# Side-chain substitutions in a minibinder against a cyanobacterial polyketide cyclase

Target, a polyketide cyclase/dehydrase and lipid transport protein: MNATEKANSIEVATKIAAIASLFKHQFPIAKADLSPWADDSCTRELVDPDSIDISFNFPGVNKNITSRSVLLQIRFYEGKLIGIESSGFGYQGKQWSLSTVENWEFVGDFPPNEVFANKLRRVYRDIFELFQAN

Starting binder, 75 residues: NIYAIFISFILELADKFDKLAGSGGLSYEDIYSIVKSDLEEALKEFDGPESKEAREALEREFDKLGRYYKYLFNQ

In silico complex, binder last:
């Protein structure tokens, strides 16, 4: 679900801001998009109502950041963080995906390079620490 | 919605700390005073007794940002 739609209290809104800040600590140039999903009936049927979804857009060109955007889907079950799913997109479409529920591996035709991947893994670990998941 | 505005203010305060710290021409105290002024302007959006929780939360997040950038400035 879009982060703006999940932000229904100060407590949740503070957590969303903290997630975006953790990402921007690693990627200062990134711009958060708190509503990555379109508001239509087809999209709503496919979107997880229990997740917090945020996209981050990278303006410009950087040799270490080859994605145009990165999607974070932070999954919850009964109010507890159970995992993070993340995807990277370029001009040609989806480049890679990762799931912290599986093996934390970047899978796809155009995975991030070592520098980009290490920064992304830092963000994922910091989000787990923010929510104190196992 | 009010929560989206709250999130935007936190992110804007963080961006301003980062930009001013990166400029290299200002002391931490100068940066703190500039961003504190922006905080006080943002708090006007949450004026009233029903917004007390939001104001306190925004002040706490500003204090966290201040401590973080003070730490970086001393490195």
């Amino acid at each position: 679900m879009n982060a703006t739609e999940k932000a229904n209290s100060i407590e949740v809104a503070t957590k969303i801001a903290a997630i975006a800040s953790l990402f921007k600590h690693q990627f200062p140039i990134a711009k958060a998009d708190l509503s990555p999903w379109a508001d239509d009936s087809c999209t709503r049927e496919l979107v997880d109502p229990d997740s917090i979804d945020i996209s981050f857009n990278f303006p410009g060109v950087n040799k270490n950041i080859t994605s145009r955007s990165v999607l974070l889907q932070i999954r919850f079950y009964e109010g507890k963080l159970i995992g993070i799913e993340s995807s990277g997109f370029g001009y040609q479409g989806k480049q890679w995906s990762l799931s912290t529920v599986e093996n934390w591996e970047f899978v796809g035709d155009f995975p991030p390079n070592e520098v980009f991947a290490n920064k992304l893994r830092r963000v994922y670990r910091d989000i787990f620490e923010l929510f104190q998941a196992n | 919605n009010i929560y989206a505005i709250f999130i935007s203010f936190i992110l804007e305060l963080a961006d301003k700390f980062d930009k001013l710290a990166g400029s290299g021409g200002l002391s931490y105290e100068d940066i703190y005073s500039i961003v504190k002024s922006d905080l006080e302007e943002a708090l006007k959006e949450f004026d009233g007794p029903e917004s007390k929780e939001a104001r306190e939360a925004l002040e706490r997040e500003f204090d966290k940002l201040g401590r973080y950038y003070k730490y970086l400035f001393n490195q």

The site is largely helical. Target Ile10, Ala13, Ile16, Ala17 and Ala20 offer a nonpolar surface, with a loop (Ala7 to Ser9) at one end and Lys24, His25, Pro28 and Lys31 toward the other. The binder faces it with helices 1 and 3.

All structures and binding changes here are predictions, not measurements. Each candidate is built on and compared with the current lead, initially the starting binder. Residues belong to the binder unless marked as the target's.

## Ile7→Val, Ala57→Arg, Tyr68→Ala

Q: How do these substitutions across helices 1 and 3 affect binding?

A: Predicted affinity is far lower, and no reliable pose emerges. In the current lead, Ile7 rests against target Ala13, Ile16, Ala17 and Leu34, Ala57 against target Ile10, and Tyr68 against target His25. Lost packing or crowding by arginine could be responsible.

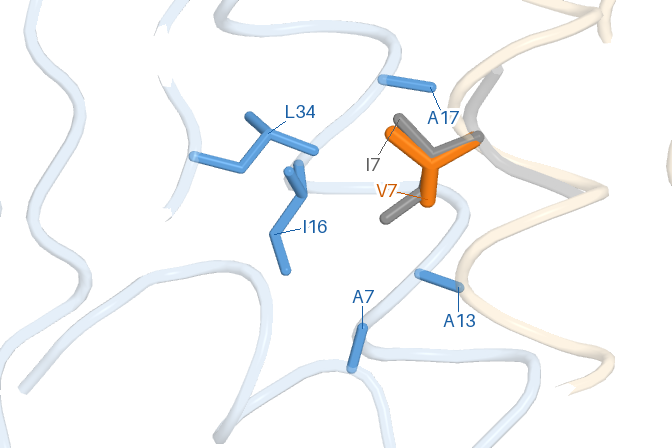
Ile7→Val beside target Ala13, Ile16, Ala17 and Leu34, with the old side chain gray, the new orange and target residues blue. In every panel, a dashed line is a polar contact in that particular model; the discussion ignores those that don't recur across predictions.

## Asp18→Asn, Glu53→Gln, Ala54→Gln

Q: What comes of introducing three amides?

A: The candidate comes out behind in the prediction. Asp18 only grazes target Pro28, whereas Asn18 packs there and hydrogen-bonds to target Lys24's backbone. However, positions 53, 54 and 6 lose touch with target Ile10. Those losses may outweigh the gains, which include Leu58 meeting target Ile10 and Tyr69 hydrogen-bonding to target Ser21.

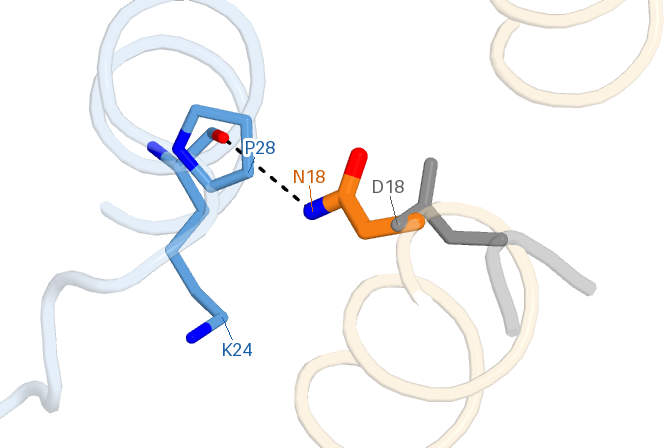
Asp18→Asn with target Lys24 and Pro28.

## Lys36→Tyr, Ala54→Ile, Glu61→Gln

Q: How does this trio in helices 2 and 3 fare?

A: Predicted affinity increases, and all three are carried forward. Ile54 packs against target Ile10, which alanine scarcely reached, a plausible hydrophobic gain. Position 36 stays off the interface, and Gln61 loosens its contact with target Thr14. Elsewhere, Asp15 adds a salt bridge to target Lys31, and Asn1 a hydrogen bond to target Ala7's backbone.

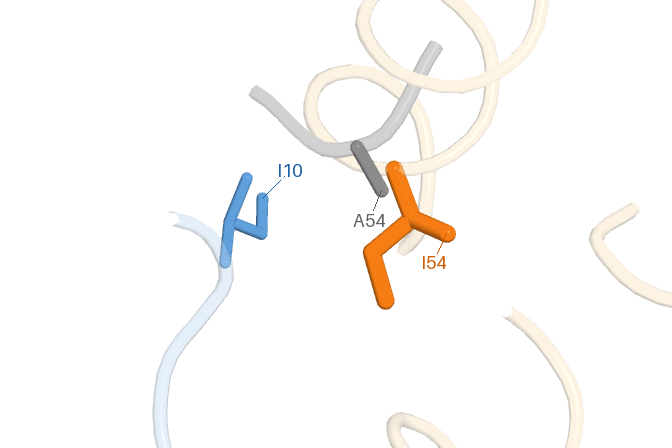
Ala54→Ile with target Ile10.

## Tyr3→Trp, Ile7→Val, Ala57→Ile, Tyr68→Ile

Q: What happens when these four side chains change size?

A: The candidate ranks far lower, without a dependable predicted pose. Tyr3 normally lies across target Ala7 through Ile10 and Ala13, where tryptophan may not fit. The packing of Ile7, Ala57 and Tyr68 is also at stake, so the cause remains open.

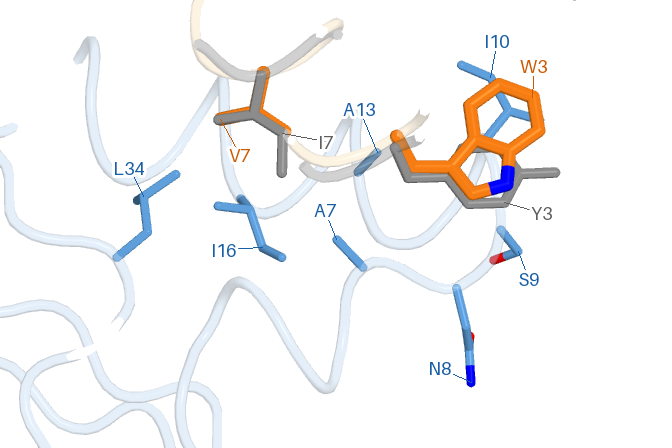
Tyr3→Trp and Ile7→Val with target Ala7 through Ile10, Ala13, Ile16 and Leu34.

## Asp18→His

Q: What does histidine do at this helix 1 position?

A: It is predicted to improve binding and joins the current lead. Both residues pack against target Pro28, so the contacts do not explain the gain. A ring may simply suit proline's nonpolar surface better than a carboxylate does.

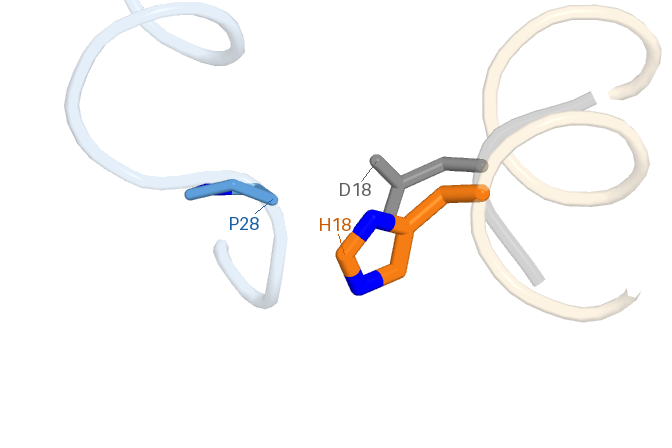
Asp18→His with target Pro28.

## Tyr3→Ile

Q: How does a branched side chain compare with the ring early in helix 1?

A: Predicted affinity decreases sharply, and the pose becomes uncertain. This substitution stands alone, so Tyr3 itself matters. Its flat ring probably covers the target loop, Ile10 and Ala13 in a way isoleucine cannot.

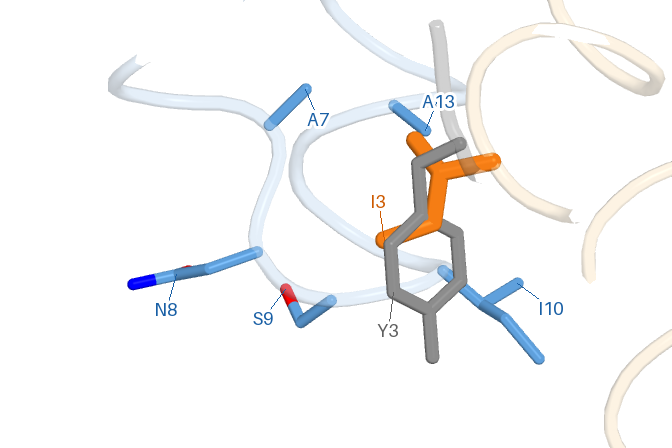
Tyr3→Ile with target Ala7 through Ile10 and Ala13.

## Ala4→Val, Ile10→Leu, Leu11→Trp, Tyr68→Ala

Q: How does this redistribution of bulk perform?

A: It comes out far behind in the prediction. Val4 firms up a faint contact with target Thr4, and Leu10 keeps target Ala17. Trp11, however, leaves target Ala20 for target Lys24, Lys31 and Ala32, while Asp15 loses its bridge to target Lys31. Ala68 gives up target His25. The displaced packing and missing ring are both plausible costs.

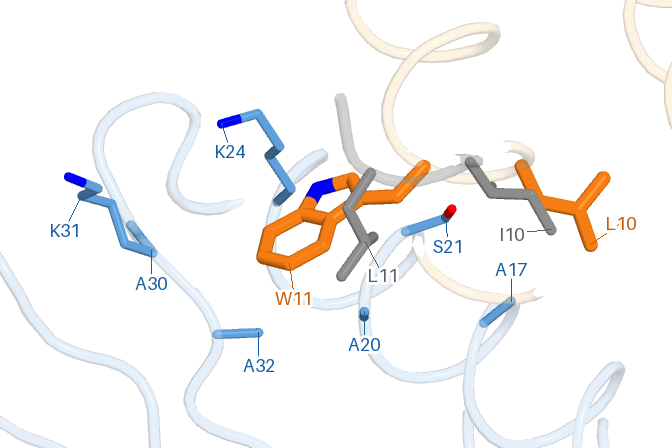
Leu11→Trp and Ile10→Leu with target Ala17, Ala20, Lys24, Lys31 and Ala32.

## Phe6→Val, Leu11→Thr, Asp15→Arg

Q: What follows from these substitutions along helix 1?

A: They are predicted to impair binding severely, leaving no trustworthy pose. Smaller residues replace Phe6, which covers target Ile10 and Ala13, and Leu11, which covers target Ala20. Arginine may also repel target Lys24 and Lys31, the salt-bridge partners of Asp15.

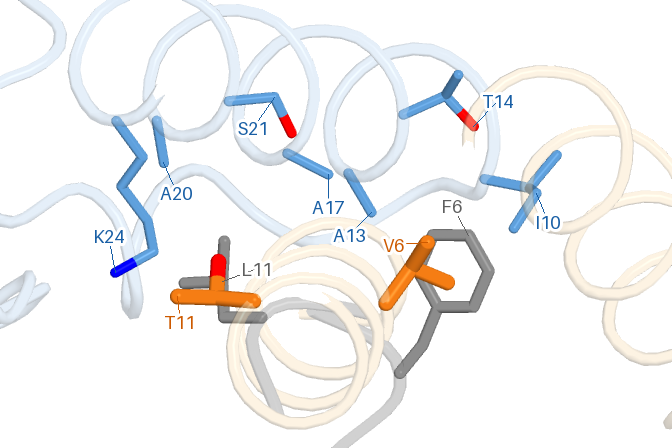
Leu11→Thr and Phe6→Val, laid onto the earlier design's pose, with target Ile10, Ala13, Ala20 and Lys24.

## Asn1→His, Phe6→His, Ile54→Phe

Q: How do two histidines and a phenylalanine fare?

A: Predicted affinity is much lower, and the binder cannot be placed reliably. Asn1 had hydrogen-bonded to the backbone of target Thr4 and Ala7, while Phe6 and Ile54 shared target Ile10. A more polar ring at 6 or a bulkier one at 54 could disturb that cluster.

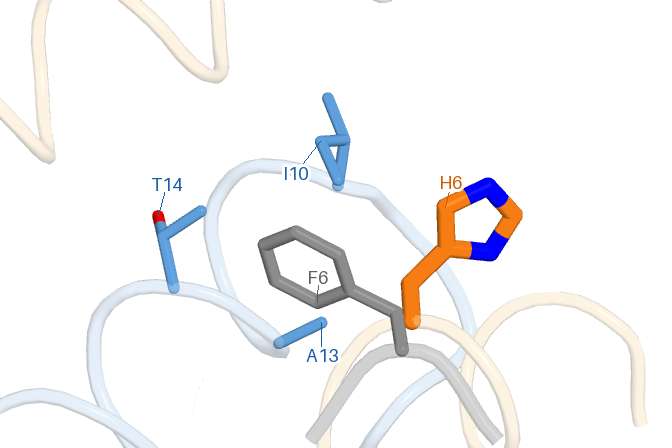
Phe6→His with target Ile10, Ala13 and Thr14.

## Ala4→Val, Ala14→Val, Glu59→Arg

Q: What is the effect of two valines and a charge reversal?

A: Predicted affinity is higher, and all three enter the current lead. Val4 packs against target Thr4 and Val14 against target Lys24, where the alanines made little or no contact. Position 59 stays off the interface, and Asn1 loses its bond to target Thr4. The added packing may help, though no substitution is isolated.

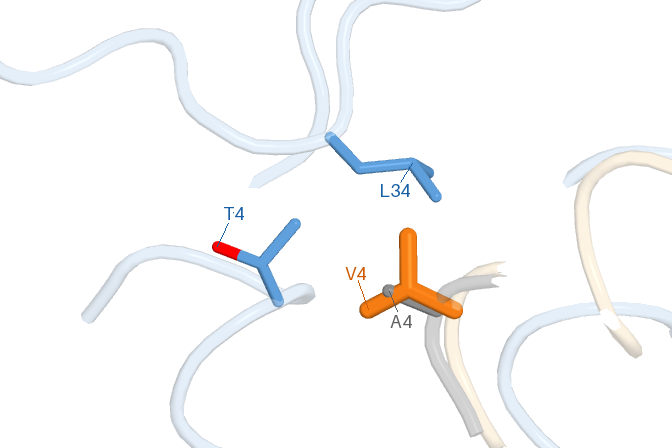
Ala4→Val with target Thr4 and Leu34.

## Val14→Ala, Gln61→Arg, Lys70→Glu

Q: What happens when position 14 reverts alongside two charge changes?

A: Predicted affinity is essentially unchanged, and the current lead stays. Ala14 only brushes target Lys24, position 61 shifts from target Thr14 to Ala18, and position 70 remains out of contact. The effects may be small or may cancel.

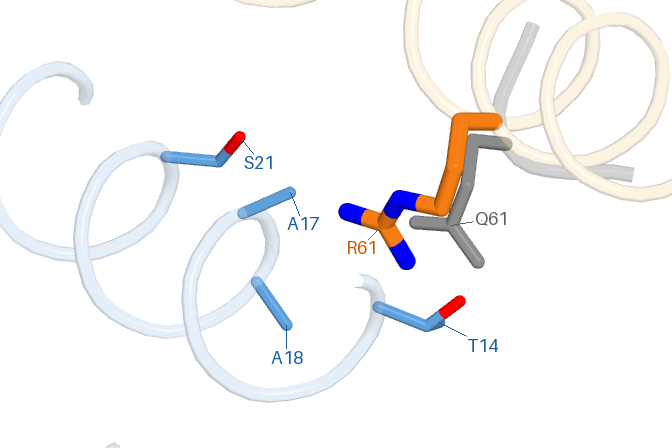
Gln61→Arg with target Thr14, Ala17, Ala18 and Ser21.

## Ile10→Val, Tyr28→Trp, Asp63→Glu, Leu65→Asn

Q: How do substitutions spread over all three helices compare?

A: The candidate comes out ahead in the prediction and becomes the current lead. Asn65 hydrogen-bonds to target His25, which leucine hardly touched. Tyr68 gains a bond to that histidine's backbone, and Tyr69 packs against it. This network may outweigh the packing lost by Glu53 and Gln61. Val10 retains target Ala17, while positions 28 and 63 make no lasting target contact.

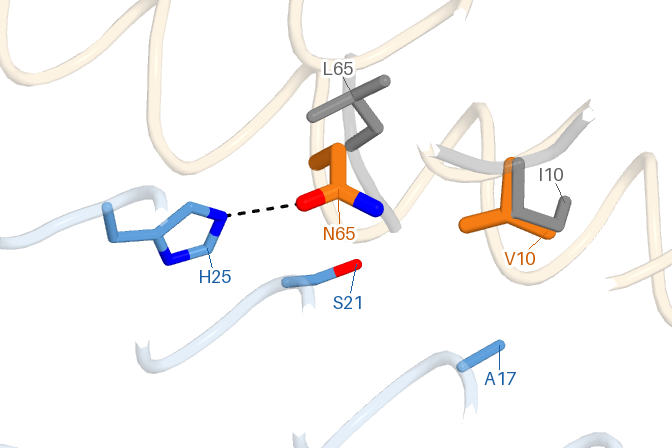
Ile10→Val and Leu65→Asn with target Ala17, Ser21 and His25.

## Tyr3→Ile, Leu11→Val, Asp15→Asn, Asn65→His

Q: Where does this combination rank?

A: It ranks far lower, with no settled pose predicted. Tyr3→Ile, already damaging alone, could suffice. That obscures any cost of shortening Leu11 beside target Ala20, neutralizing Asp15 beside the target lysines or replacing Asn65 beside target His25.

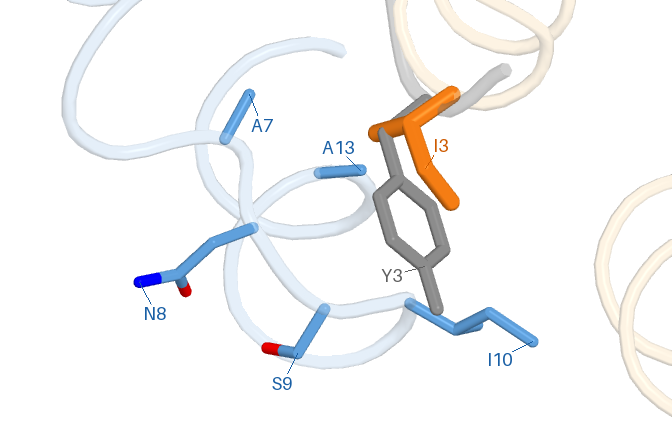
Tyr3→Ile with target Ala7 through Ile10 and Ala13.

## Ile7→Ser

Q: What does a small polar residue do in helix 1?

A: Predicted affinity decreases steeply. Ser7 hydrogen-bonds to target Ala13's backbone but forfeits the packing against target Ala13, Ile16, Ala17 and Leu34. The bond apparently cannot replace that buried nonpolar surface, even with Glu53 returning to target Ile10.

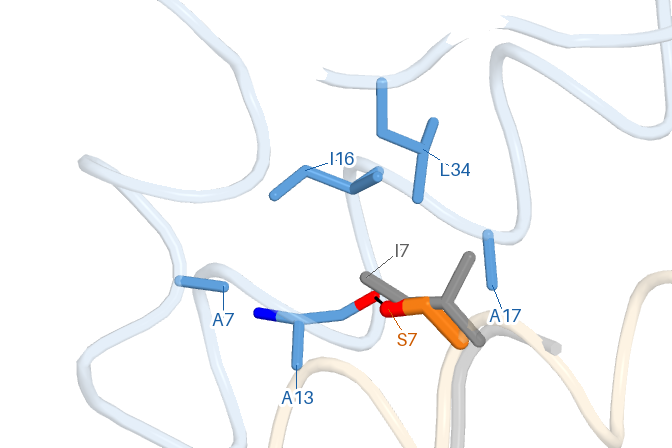
Ile7→Ser with target Ala13, Ile16, Ala17 and Leu34.

## Phe6→Gln, Leu11→Ile, Val14→Gln, Glu53→Phe

Q: How does this reshuffling of polar and nonpolar residues fare?

A: It is predicted to impair binding greatly. Gln6 merely skims target Ala13, whereas phenylalanine covered target Ile10, Ala13 and Thr14. Ile11 keeps target Ala20 and adds target Lys24, Gln14 moves from target Lys24 to Ser21, and Phe53 finds no stable partner. Asp15's bridge to target Lys31 disappears, as do the Asn65 and Tyr69 contacts with target His25, suggesting a broadly loosened interface.

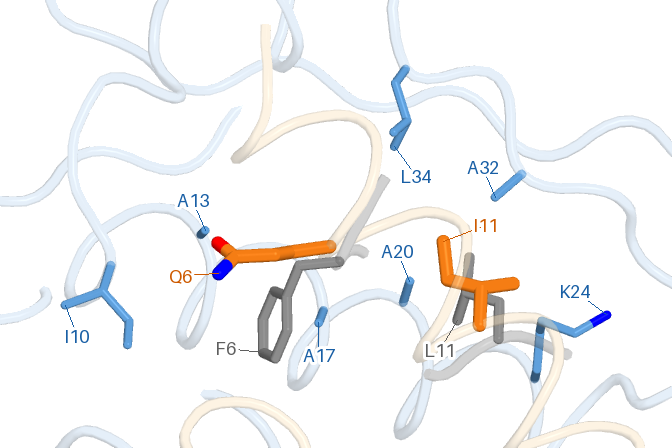
Leu11→Ile and Phe6→Gln with target Ile10, Ala13, Ala20 and Lys24.

## Phe6→Gln, Gln61→Ser, Asn65→Tyr

Q: What does Gln6 do alongside these helix 3 substitutions?

A: Predicted affinity is far lower. Gln6 makes only glancing contacts, Ser61 leaves the interface, and Tyr65 trades the hydrogen bond to target His25 for packing on target Ala18. Asp15, Ile54 and Tyr68 also lose interactions. Removing Phe6 is a recurring suspect, though never tested alone.

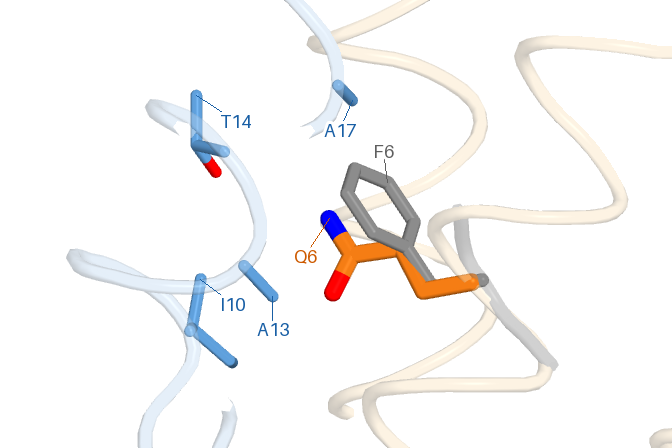
Phe6→Gln with target Ile10, Ala13, Thr14 and Ala17.

## The final design and what this target wants

The best design is the candidate that adds Ile10→Val, Tyr28→Trp, Asp63→Glu and Leu65→Asn to the earlier retained substitutions. It ranks far higher than the start, and its predicted interface is confident.

Final binder: NIYVIFISFVLELVDKFHKLAGSGGLSWEDIYSIVYSDLEEALKEFDGPESKEIREALRRQFEKNGRYYKYLFNQ

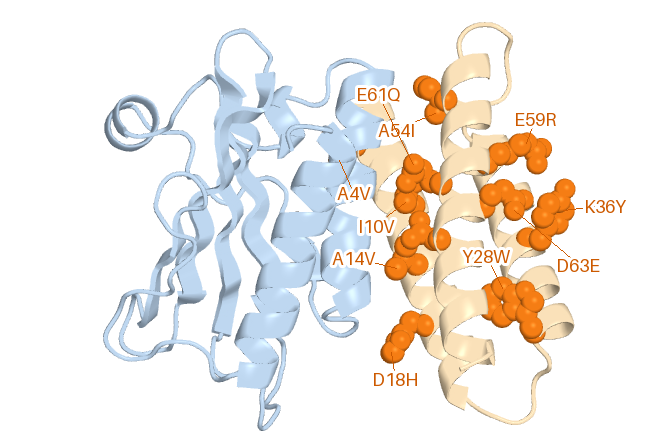
The final complex, target pale blue and binder pale orange, with side chains that differ from the start as orange spheres.

The predictions favor a hydrophobic face on helix 1. Single substitutions support Tyr3 over the target loop, Ile7 in the patch around target Ile16 and Leu34, and His18 beside target Pro28.

Grouped substitutions suggest, less firmly, a nonpolar ring at 6 and isoleucine at 54 around target Ile10, leucine at 11 over target Ala20, and an acid at 15 for target Lys24 and Lys31. They also favor a hydrogen-bonding Asn65 and an aromatic Tyr68 at target His25. Small nonpolar residues fit at 4, 10, 14 and 57.

The predictions argue against trading the ring at 3 for a branched chain or making position 7 small and polar. More tentatively, they disfavor polar residues at 6, reshaping Leu11, removing the negative charge at 15 and shrinking Tyr68.